Q: The target is a DUF222 domain-containing protein from Pseudonocardiaceae, and the binder is a minibinder of 89 residues. These are the two starting sequences.
Target sequence: MTTMTTPPDAVPTDTTIAELAAALRRDAAGFLPAMAAVELLIAHRHWLSRGPFRRGCVCWLPDDDEGPAVATIDWAATVALLNAKIPGEPVGDTDSERGVLAVAASIAAGHPCDLGSALLACDTTNVGRIADAVRTAGGAR
Starting binder sequence: MSGEERERFRRSRRELRALAAIVEADVDGGLSLISAAEQYLALARMARRILRHAGEADPSDQRWLYRQVQEYLSIARALREEEERRARR

Here is the predicted structure of the unmutated complex.
Amino acid sequence: MTTMTTPPDAVPTDTTIAELAAALRRDAAGFLPAMAAVELLIAHRHWLSRGPFRRGCVCWLPDDDEGPAVATIDWAATVALLNAKIPGEPVGDTDSERGVLAVAASIAAGHPCDLGSALLACDTTNVGRIADAVRTAGGAR
Amino acid sequence: MSGEERERFRRSRRELRALAAIVEADVDGGLSLISAAEQYLALARMARRILRHAGEADPSDQRWLYRQVQEYLSIARALREEEERRARR
Repeated sequence: MTTMTTPPDAVPTDTTIAELAAALRRDAAGFLPAMAAVELLIAHRHWLSRGPFRRGCVCWLPDDDEGPAVATIDWAATVALLNAKIPGEPVGDTDSERGVLAVAASIAAGHPCDLGSALLACDTTNVGRIADAVRTAGGAR
Repeated sequence: MSGEERERFRRSRRELRALAAIVEADVDGGLSLISAAEQYLALARMARRILRHAGEADPSDQRWLYRQVQEYLSIARALREEEERRARR
């Protein structure tokens, strides 16, 4: 497959999940709620591999004289993806997966989230990941 | 946060706002959609840098900066999407 025209902020097509995770962590540094949301998605290991999420919700900021590349999640676009507001974007993900992403968007950017429904959809492991994110966002250890 | 750090942060915030106003004026003056999107991406980068170095700033200022990053990214995306729509015509 050949990349024809790529927006300047698109995640490069050959970027590994580990590289994306590192770029997201670099971006989130300095703001606890963003750090919490990023770590939740990294620990969950679902959304960072999903093409529609990477293409529609992640902005890539290439390396420059100040440091290596960073990646920033567009949380408004993320909520639009969850609600199928982005034209042509599929919704093939489970209620648990959507719940984790909705919680991340709520923590990072204040988007409303039905936390009770999200928790009920999650297994014990993902409930624990959400709890960890809450502690991180509030600065608790 | 020291008084020097507070003043540096306020200066950076003023510079960000001044640059954003220039970008808005350029868009009003006929800047192309792609050029406008690039300018908003540059604003997002600037806001991100200020946030990166504002670890000692008040949490509400950190939150405001993070919202600026999100705003500029959303605008840049919308401009690029509009350009794509026009190119298909």
What is known about this target, and what does the site look like?

A: DUF stands for "domain of unknown function", and the sequence shown may be only one domain of the full protein. The site mixes greasy and acidic surfaces. Target Phe31, Ala34 and Trp75 form a nonpolar patch, and target Cys59, Leu61 and Val70 add more nonpolar surface on nearby strands. Around them lie the acidic target residues Asp9, Asp27, Asp64, Glu66 and Asp74. The binder faces this site mainly with its second and third helices.

Q: How are the substitutions judged?

A: The structures are computed, and so is every verdict on binding, which reflects how favorably a structure prediction model rates the modelled interface. Nothing here is measured, so whether any of these designs really binds is unknown. Each variant is compared with the template, meaning the best design so far.

Q: Start with arginine 77 to proline, in the third helix of the binder. What does the arginine do there?

A: Binder Arg77 forms a salt bridge with target Asp74 and hydrogen-bonds to the backbone of target Gly56. The proline variant is predicted to bind more weakly, so the template keeps arginine. Pro77 holds no lasting contact with the target. The likely reason is that proline has no charge to offer Asp74, and it also tends to disturb a helix.

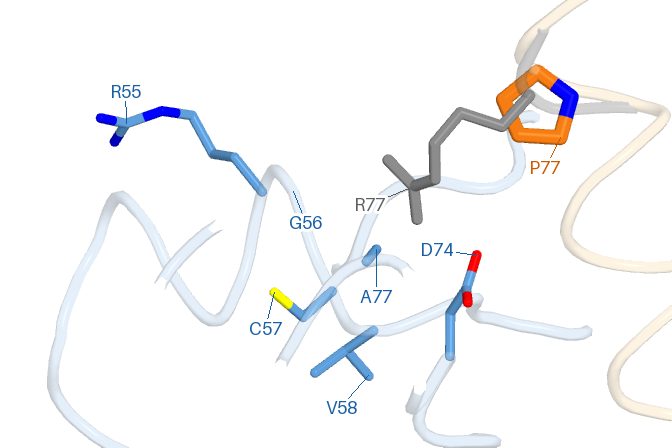
Close-up of arginine 77 to proline, with the old side chain in gray, the new one in orange and target residues including Gly56 and Asp74 in blue. In every panel, a dashed line is a polar contact in that particular model; only those that persist from model to model count as bonds in the text.

Q: Next is serine 74 to glycine, also in helix 3. Is the serine doing much?

A: Very little: binder Ser74 only grazes target Asp74. Removing its side chain leaves predicted binding about the same, and the template is unchanged. Gly74 sits at the same fringe of contact. A small side chain that does so little at the interface probably has little to lose.

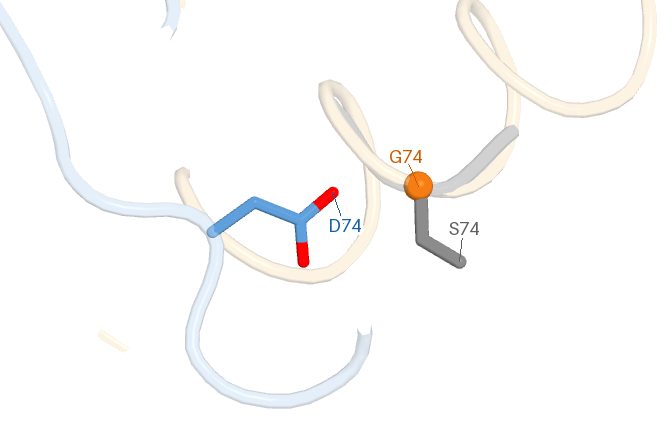
Close-up of serine 74 to glycine, with target Asp74 drawn.

Q: What about leucine 73 to valine, one position earlier? That trims a nonpolar side chain without changing its character.

A: Binder Leu73 rests against target Cys59 and Thr72. With valine there, the design is predicted to bind more tightly, and Val73 enters the template. It touches the same two target residues, while binder Arg77 gains a hydrogen bond to the backbone of target Arg55. A smaller, still nonpolar side chain may simply fit better against this part of the target.

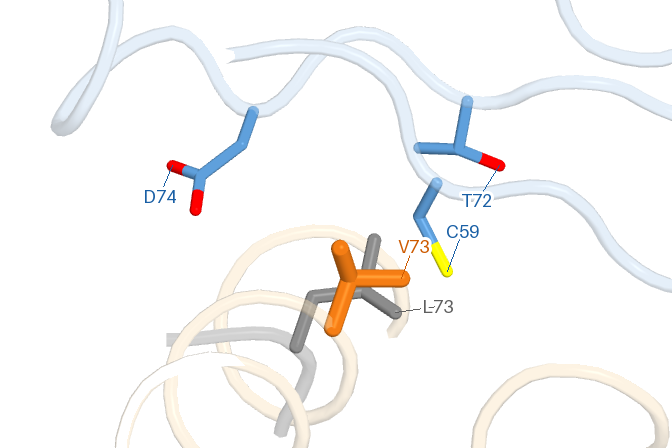
Close-up of leucine 73 to valine, with target Cys59, Thr72 and Asp74 drawn.

Q: With Val73 in place, take a double substitution: arginine 48 to leucine in helix 2 and tyrosine 66 to methionine in helix 3. What do the two old residues hold?

A: Binder Arg48 pairs with the charge of target Asp27 and hydrogen-bonds to the backbone of target Arg26, Asp27 and Ala29. Binder Tyr66 lies against target Phe31, Ala34 and Trp75, with a hydrogen bond to Trp75. The double variant is predicted to bind far more weakly, and it is not carried forward. The model cannot place either new side chain reliably, so there are no new contacts to interpret. Both replacements are nonpolar and neither is aromatic, so a charge and an aromatic ring vanish together. This pair alone cannot say which loss matters more.

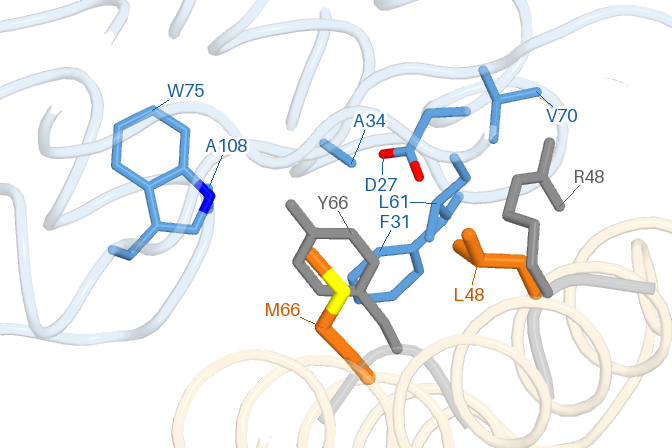
Close-up of arginine 48 to leucine and tyrosine 66 to methionine, with target residues including Asp27, Phe31, Ala34 and Trp75 drawn.

Q: Another pair: arginine 48 to phenylalanine, together with glutamine 62 to methionine in helix 3. What is at stake at position 62?

A: Binder Gln62 hydrogen-bonds to the backbone of target Gly30, and Arg48 has the same role as before. This variant, too, is predicted to bind far more weakly, and the template stands. Yet contacts remain: Phe48 lies against target Asp27 and Val70, Met62 against target Gly30 and Phe31, and binder Gln70 gains a hydrogen bond to target Thr72. Perhaps the nonpolar contact does not repay the polar interactions lost at both positions, but the blame cannot be divided between them.

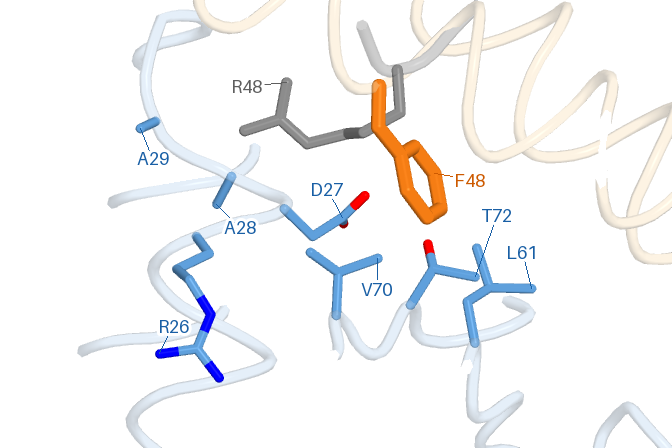
Close-up of arginine 48 to phenylalanine, with target residues including Asp27, Val70 and Thr72 drawn.

Q: Now tyrosine 66 to arginine, on its own. Does that help separate the effects?

A: It tests position 66 directly, where Tyr66 still sits among target Phe31, Ala34 and Trp75 and hydrogen-bonds to Trp75. The result is a variant predicted to bind far more weakly, so tyrosine stays. Arg66 has no position the model can settle on. A likely reading is that a charged side chain without an aromatic ring is a poor match for this largely nonpolar, aromatic patch. Because this is a single substitution, the large predicted loss belongs to position 66.

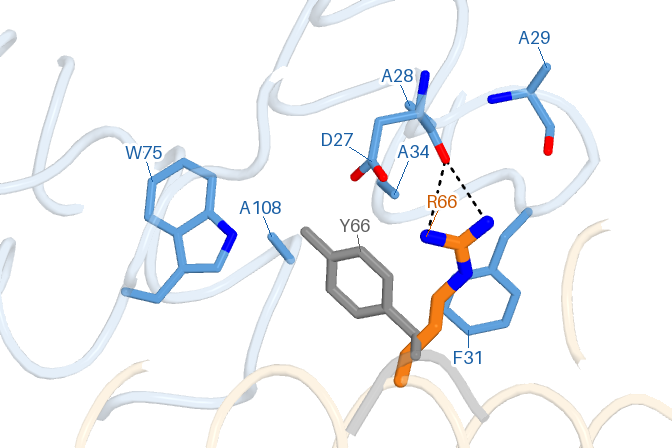
Close-up of tyrosine 66 to arginine, with target residues including Phe31, Ala34 and Trp75 drawn.

Q: Consider arginine 63 to threonine, in helix 3. This shortens the side chain and removes its charge.

A: Binder Arg63 lies against target Phe31. Swapping in threonine leaves predicted binding about the same, and the template keeps arginine. Thr63 reaches only the edge of Phe31. The arginine has no charged partner here, which may be why its charge and length can go at little predicted cost.

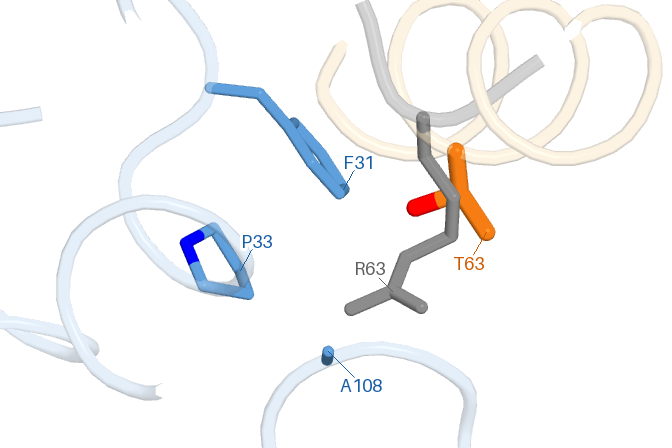
Close-up of arginine 63 to threonine, with target Phe31, Pro33 and Ala108 drawn.

Q: And proline 59 to alanine, near the start of helix 3?

A: Binder Pro59 is only marginally in reach of target Phe31. The alanine variant is predicted to bind about as tightly as the template, which does not change. Ala59 is just as marginal. Elsewhere, binder Arg48 loses its hydrogen bonds to the backbone of target Asp27 and Ala29 but comes to rest against target Val70. Those shifts may offset each other, though the contacts cannot prove it.

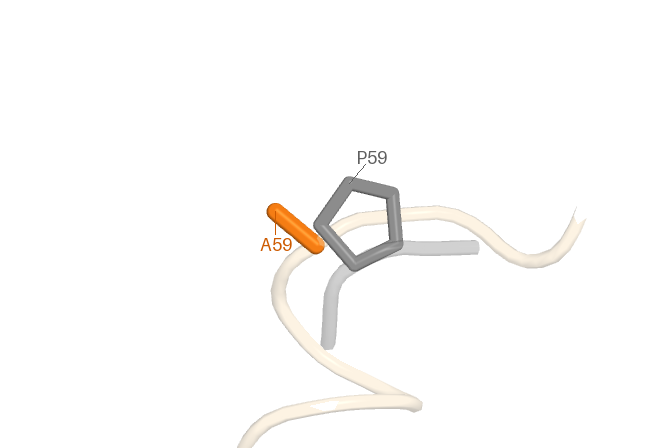
Close-up of proline 59 to alanine, where no target residue is close enough to be drawn.

Q: Back to position 63, this time arginine to phenylalanine. Could an aromatic ring do well beside target Phe31?

A: Arg63 already lies against that residue, so the question is whether a ring improves on it. Here it does not: the variant is predicted to bind more weakly, and arginine remains. Phe63 still contacts Phe31, while Arg48 loses its hydrogen bonds to the backbone of Asp27 and Ala29. The alanine 59 variant shows the same losses without a predicted penalty, so the contacts do not really explain this result.

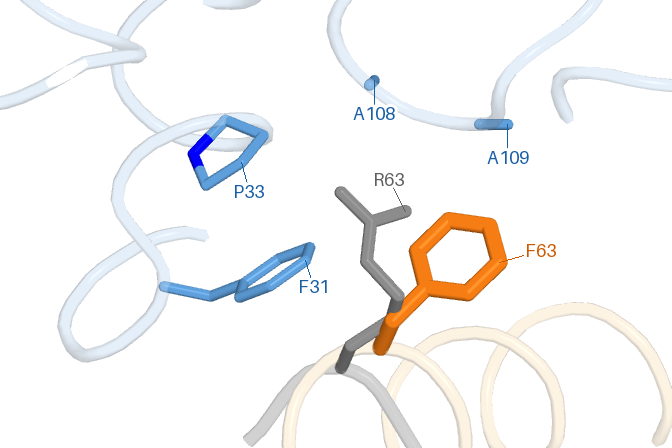
Close-up of arginine 63 to phenylalanine in the template with Val73, with target Phe31, Pro33, Ala108 and Ala109 drawn.

Q: What happens with glutamate 84 to aspartate, further along helix 3? The charge stays and the side chain gets shorter.

A: Binder Glu84 just reaches target Pro7. Predicted binding is about the same with aspartate, and the template is kept. Asp84 brushes target Thr6 instead. With the same charge and only marginal contact in both cases, little difference would be expected.

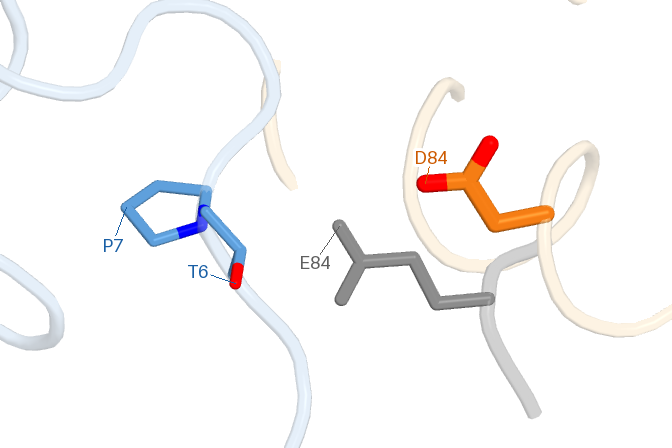
Close-up of glutamate 84 to aspartate, with target Thr6 and Pro7 drawn.

Q: Glutamate 81 to arginine reverses a charge in the same helix. Does position 81 touch the target?

A: Binder Glu81 makes no lasting contact. Even so, the arginine variant is predicted to bind more tightly, and Arg81 joins the template. It makes no lasting contact in this model either, and Arg77 loses its hydrogen bond to the backbone of Arg55, so the contacts do not explain the gain. One inference is that a positive charge suits the acidic surroundings better than a negative one.

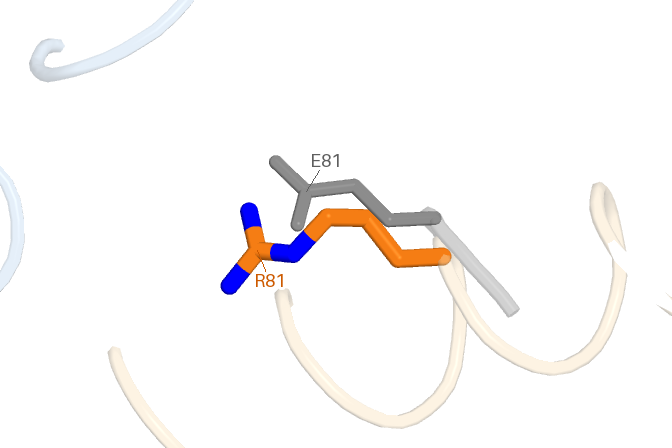
Close-up of glutamate 81 to arginine, where no target residue is close enough to be drawn.

Q: With Arg81 in the template, take another pair: aspartate 58 to proline, in the loop before helix 3, and arginine 80 to tyrosine, within the helix.

A: Binder Asp58 has no lasting contact with the target. Binder Arg80 rests against target Pro8 and Asp9 and forms a salt bridge with Asp9. Together, the two substitutions are predicted to give tighter binding, and both are carried forward. Pro58 still touches nothing lasting, while Tyr80 keeps the contact with Pro8 and Asp9 without the salt bridge. Arg48 again loses its hydrogen bonds to the backbone of Asp27 and Ala29. An aromatic ring may suit Pro8, but the gain cannot be credited to either substitution alone.

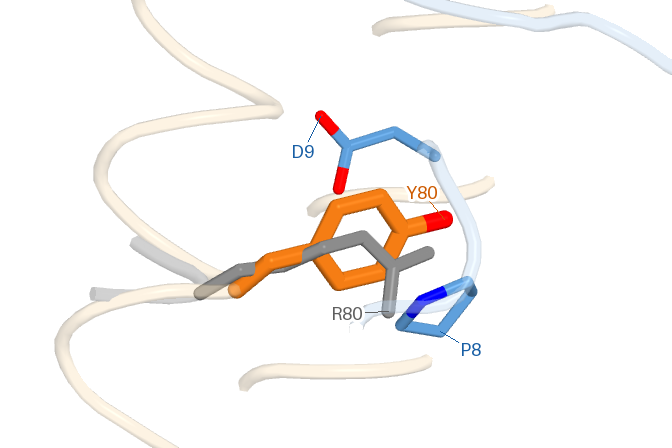
Close-up of arginine 80 to tyrosine, from the variant that also carries aspartate 58 to proline, with target Pro8 and Asp9 drawn.

Q: Return to position 48 in this new template, with arginine to glutamate. What does Arg48 touch now?

A: It pairs with target Asp27, lies against Asp27 and Val70, and hydrogen-bonds to target Thr72. The glutamate variant is predicted to bind more weakly and is set aside. Glu48 stays near Asp27 and Val70, but now two negative charges face each other, and their repulsion is the likely cause. Other contacts move as well: binder Leu41 reaches Pro8 and Asp9 and binder Arg45 gains a hydrogen bond to the backbone of Leu61, while Arg77 loses Cys59 and Tyr80 loses Asp9.

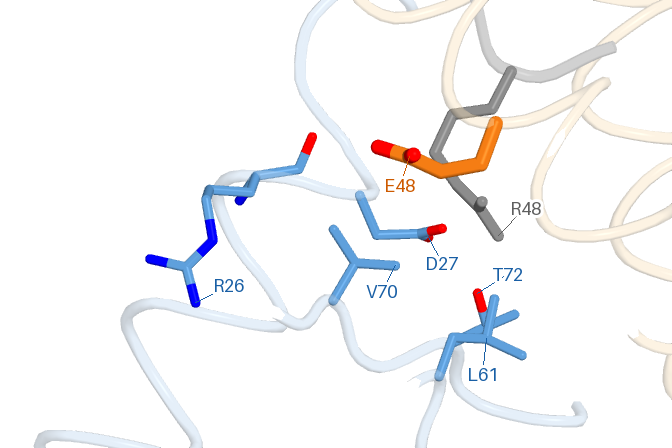
Close-up of arginine 48 to glutamate, with target residues including Asp27, Val70 and Thr72 drawn.

Q: Does arginine 63 to phenylalanine behave differently in this template?

A: Arg63 still lies against target Phe31. This time the phenylalanine variant is predicted to bind about as tightly as the template, which keeps its arginine. Phe63 touches both Phe31 and Pro33, while binder Leu51 loses its contact with target Gly30. The added nonpolar contact may balance that loss. Whatever the cause, the predicted effect of this substitution depends on the rest of the design.

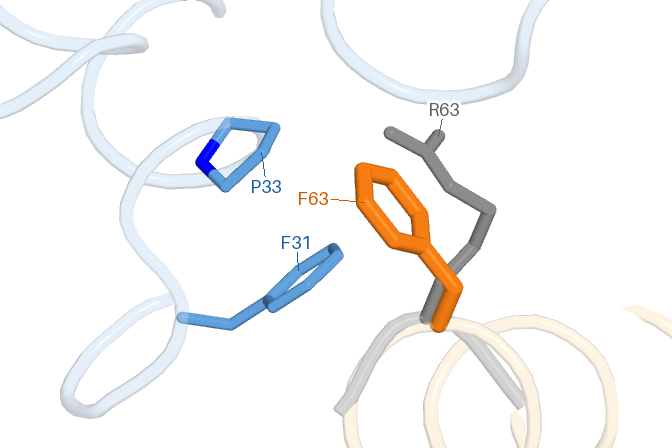
Close-up of arginine 63 to phenylalanine in the template with Pro58, Tyr80 and Arg81, with target Phe31 and Pro33 drawn.

Q: And arginine 48 to isoleucine, which removes the charge without reversing it?

A: The same salt bridge to Asp27 and hydrogen bond to Thr72 are at risk. Yet predicted binding stays about the same, and the template is not updated. Ile48 rests against Asp27 only. Elsewhere, Arg45 gains a hydrogen bond to the backbone of Leu61 and contact with Asp64, Val73 reaches Asp74, and Arg77 loses Cys59. These gains may compensate, and a neutral side chain at least avoids the repulsion expected with glutamate.

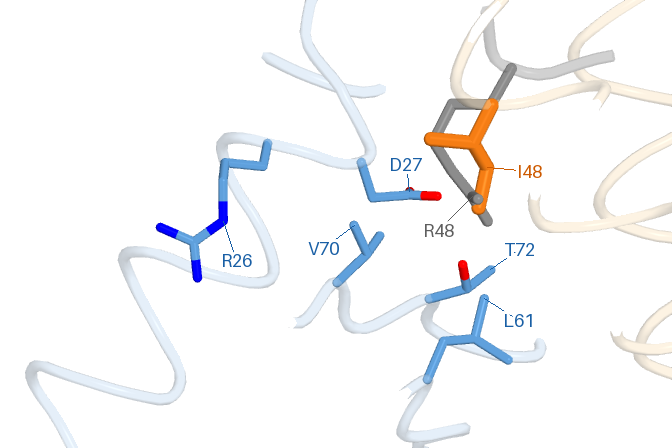
Close-up of arginine 48 to isoleucine, with target residues including Asp27, Val70 and Thr72 drawn.

Q: Now arginine 45 to lysine, in helix 2. The positive charge stays, but the head group changes.

A: Binder Arg45 forms a salt bridge with target Asp64, lies against target Leu61 and hydrogen-bonds to the backbone of target Pro62. With lysine, the design is predicted to bind more tightly, and Lys45 enters the template. Only the salt bridge with Asp64 remains, so the contacts do not account for the gain. They do suggest that keeping a positive charge near Asp64 is compatible with it.

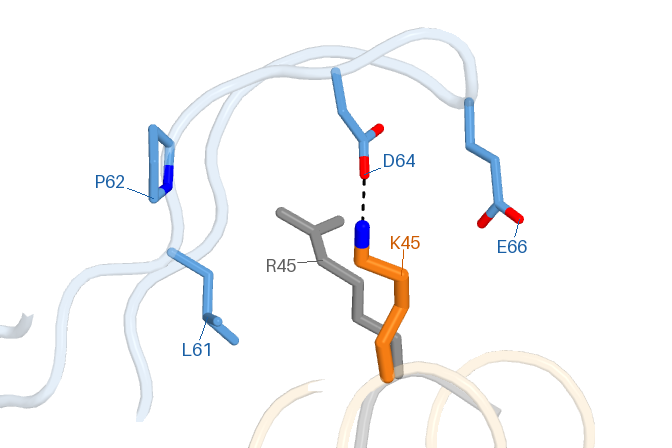
Close-up of arginine 45 to lysine, with target Leu61, Pro62, Asp64 and Glu66 drawn.

Q: Which design is best overall, then?

A: It is this last template, carrying Lys45, Pro58, Val73, Tyr80 and Arg81. It is predicted to bind far more tightly than the starting design, and its modelled interface is confident. In this final model Arg81 does form a salt bridge, with target Asp9.
Final binder sequence: MSGEERERFRRSRRELRALAAIVEADVDGGLSLISAAEQYLALAKMARRILRHAGEAPPSDQRWLYRQVQEYVSIARALYREEERRARR

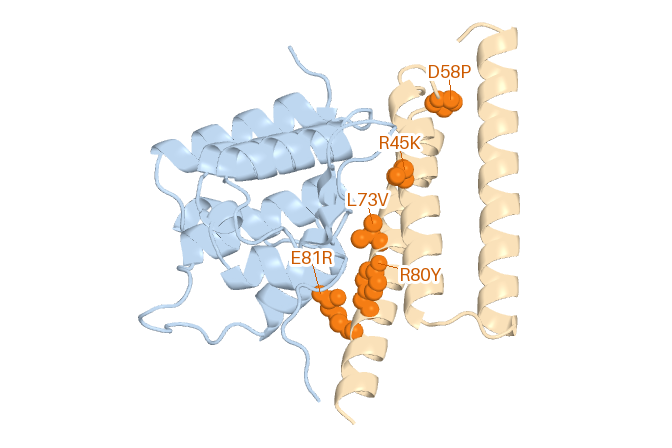
The whole final complex, with the target in pale blue, the binder in pale orange and the side chains that differ from the start as orange spheres.

Q: What does this target want from a binder?

A: The predictions most clearly favor an aromatic side chain at position 66, where tyrosine meets Phe31, Ala34 and Trp75; arginine there is costly on its own, and methionine appears only in a costly pair. Position 73 favors a compact nonpolar residue, with valine ahead of leucine against Cys59 and Thr72. Position 77 favors arginine, which reaches Asp74 and the backbone of Gly56, over proline.

Positive charge suits the acidic rim. Lysine does better than arginine at 45, near Asp64, and arginine better than glutamate at 81. At 48, arginine pairs with Asp27 and isoleucine is tolerated in the later template, but glutamate is best avoided. Leucine and phenylalanine at 48 appear only in pairs with large predicted losses, so their own effects remain open. Tyrosine at 80 and proline at 58 are favored together, with their shares unknown.

Position 63 is permissive but sensitive to context, and 59, 74 and 84 matter little in the changes tried. Binder Gln70, which hydrogen-bonds to the backbone of Ile73 and Trp75, looks worth keeping, though no variant tests it. Above all, the predictions advise against putting a charge into the aromatic patch, a negative charge beside Asp27, or a proline at position 77.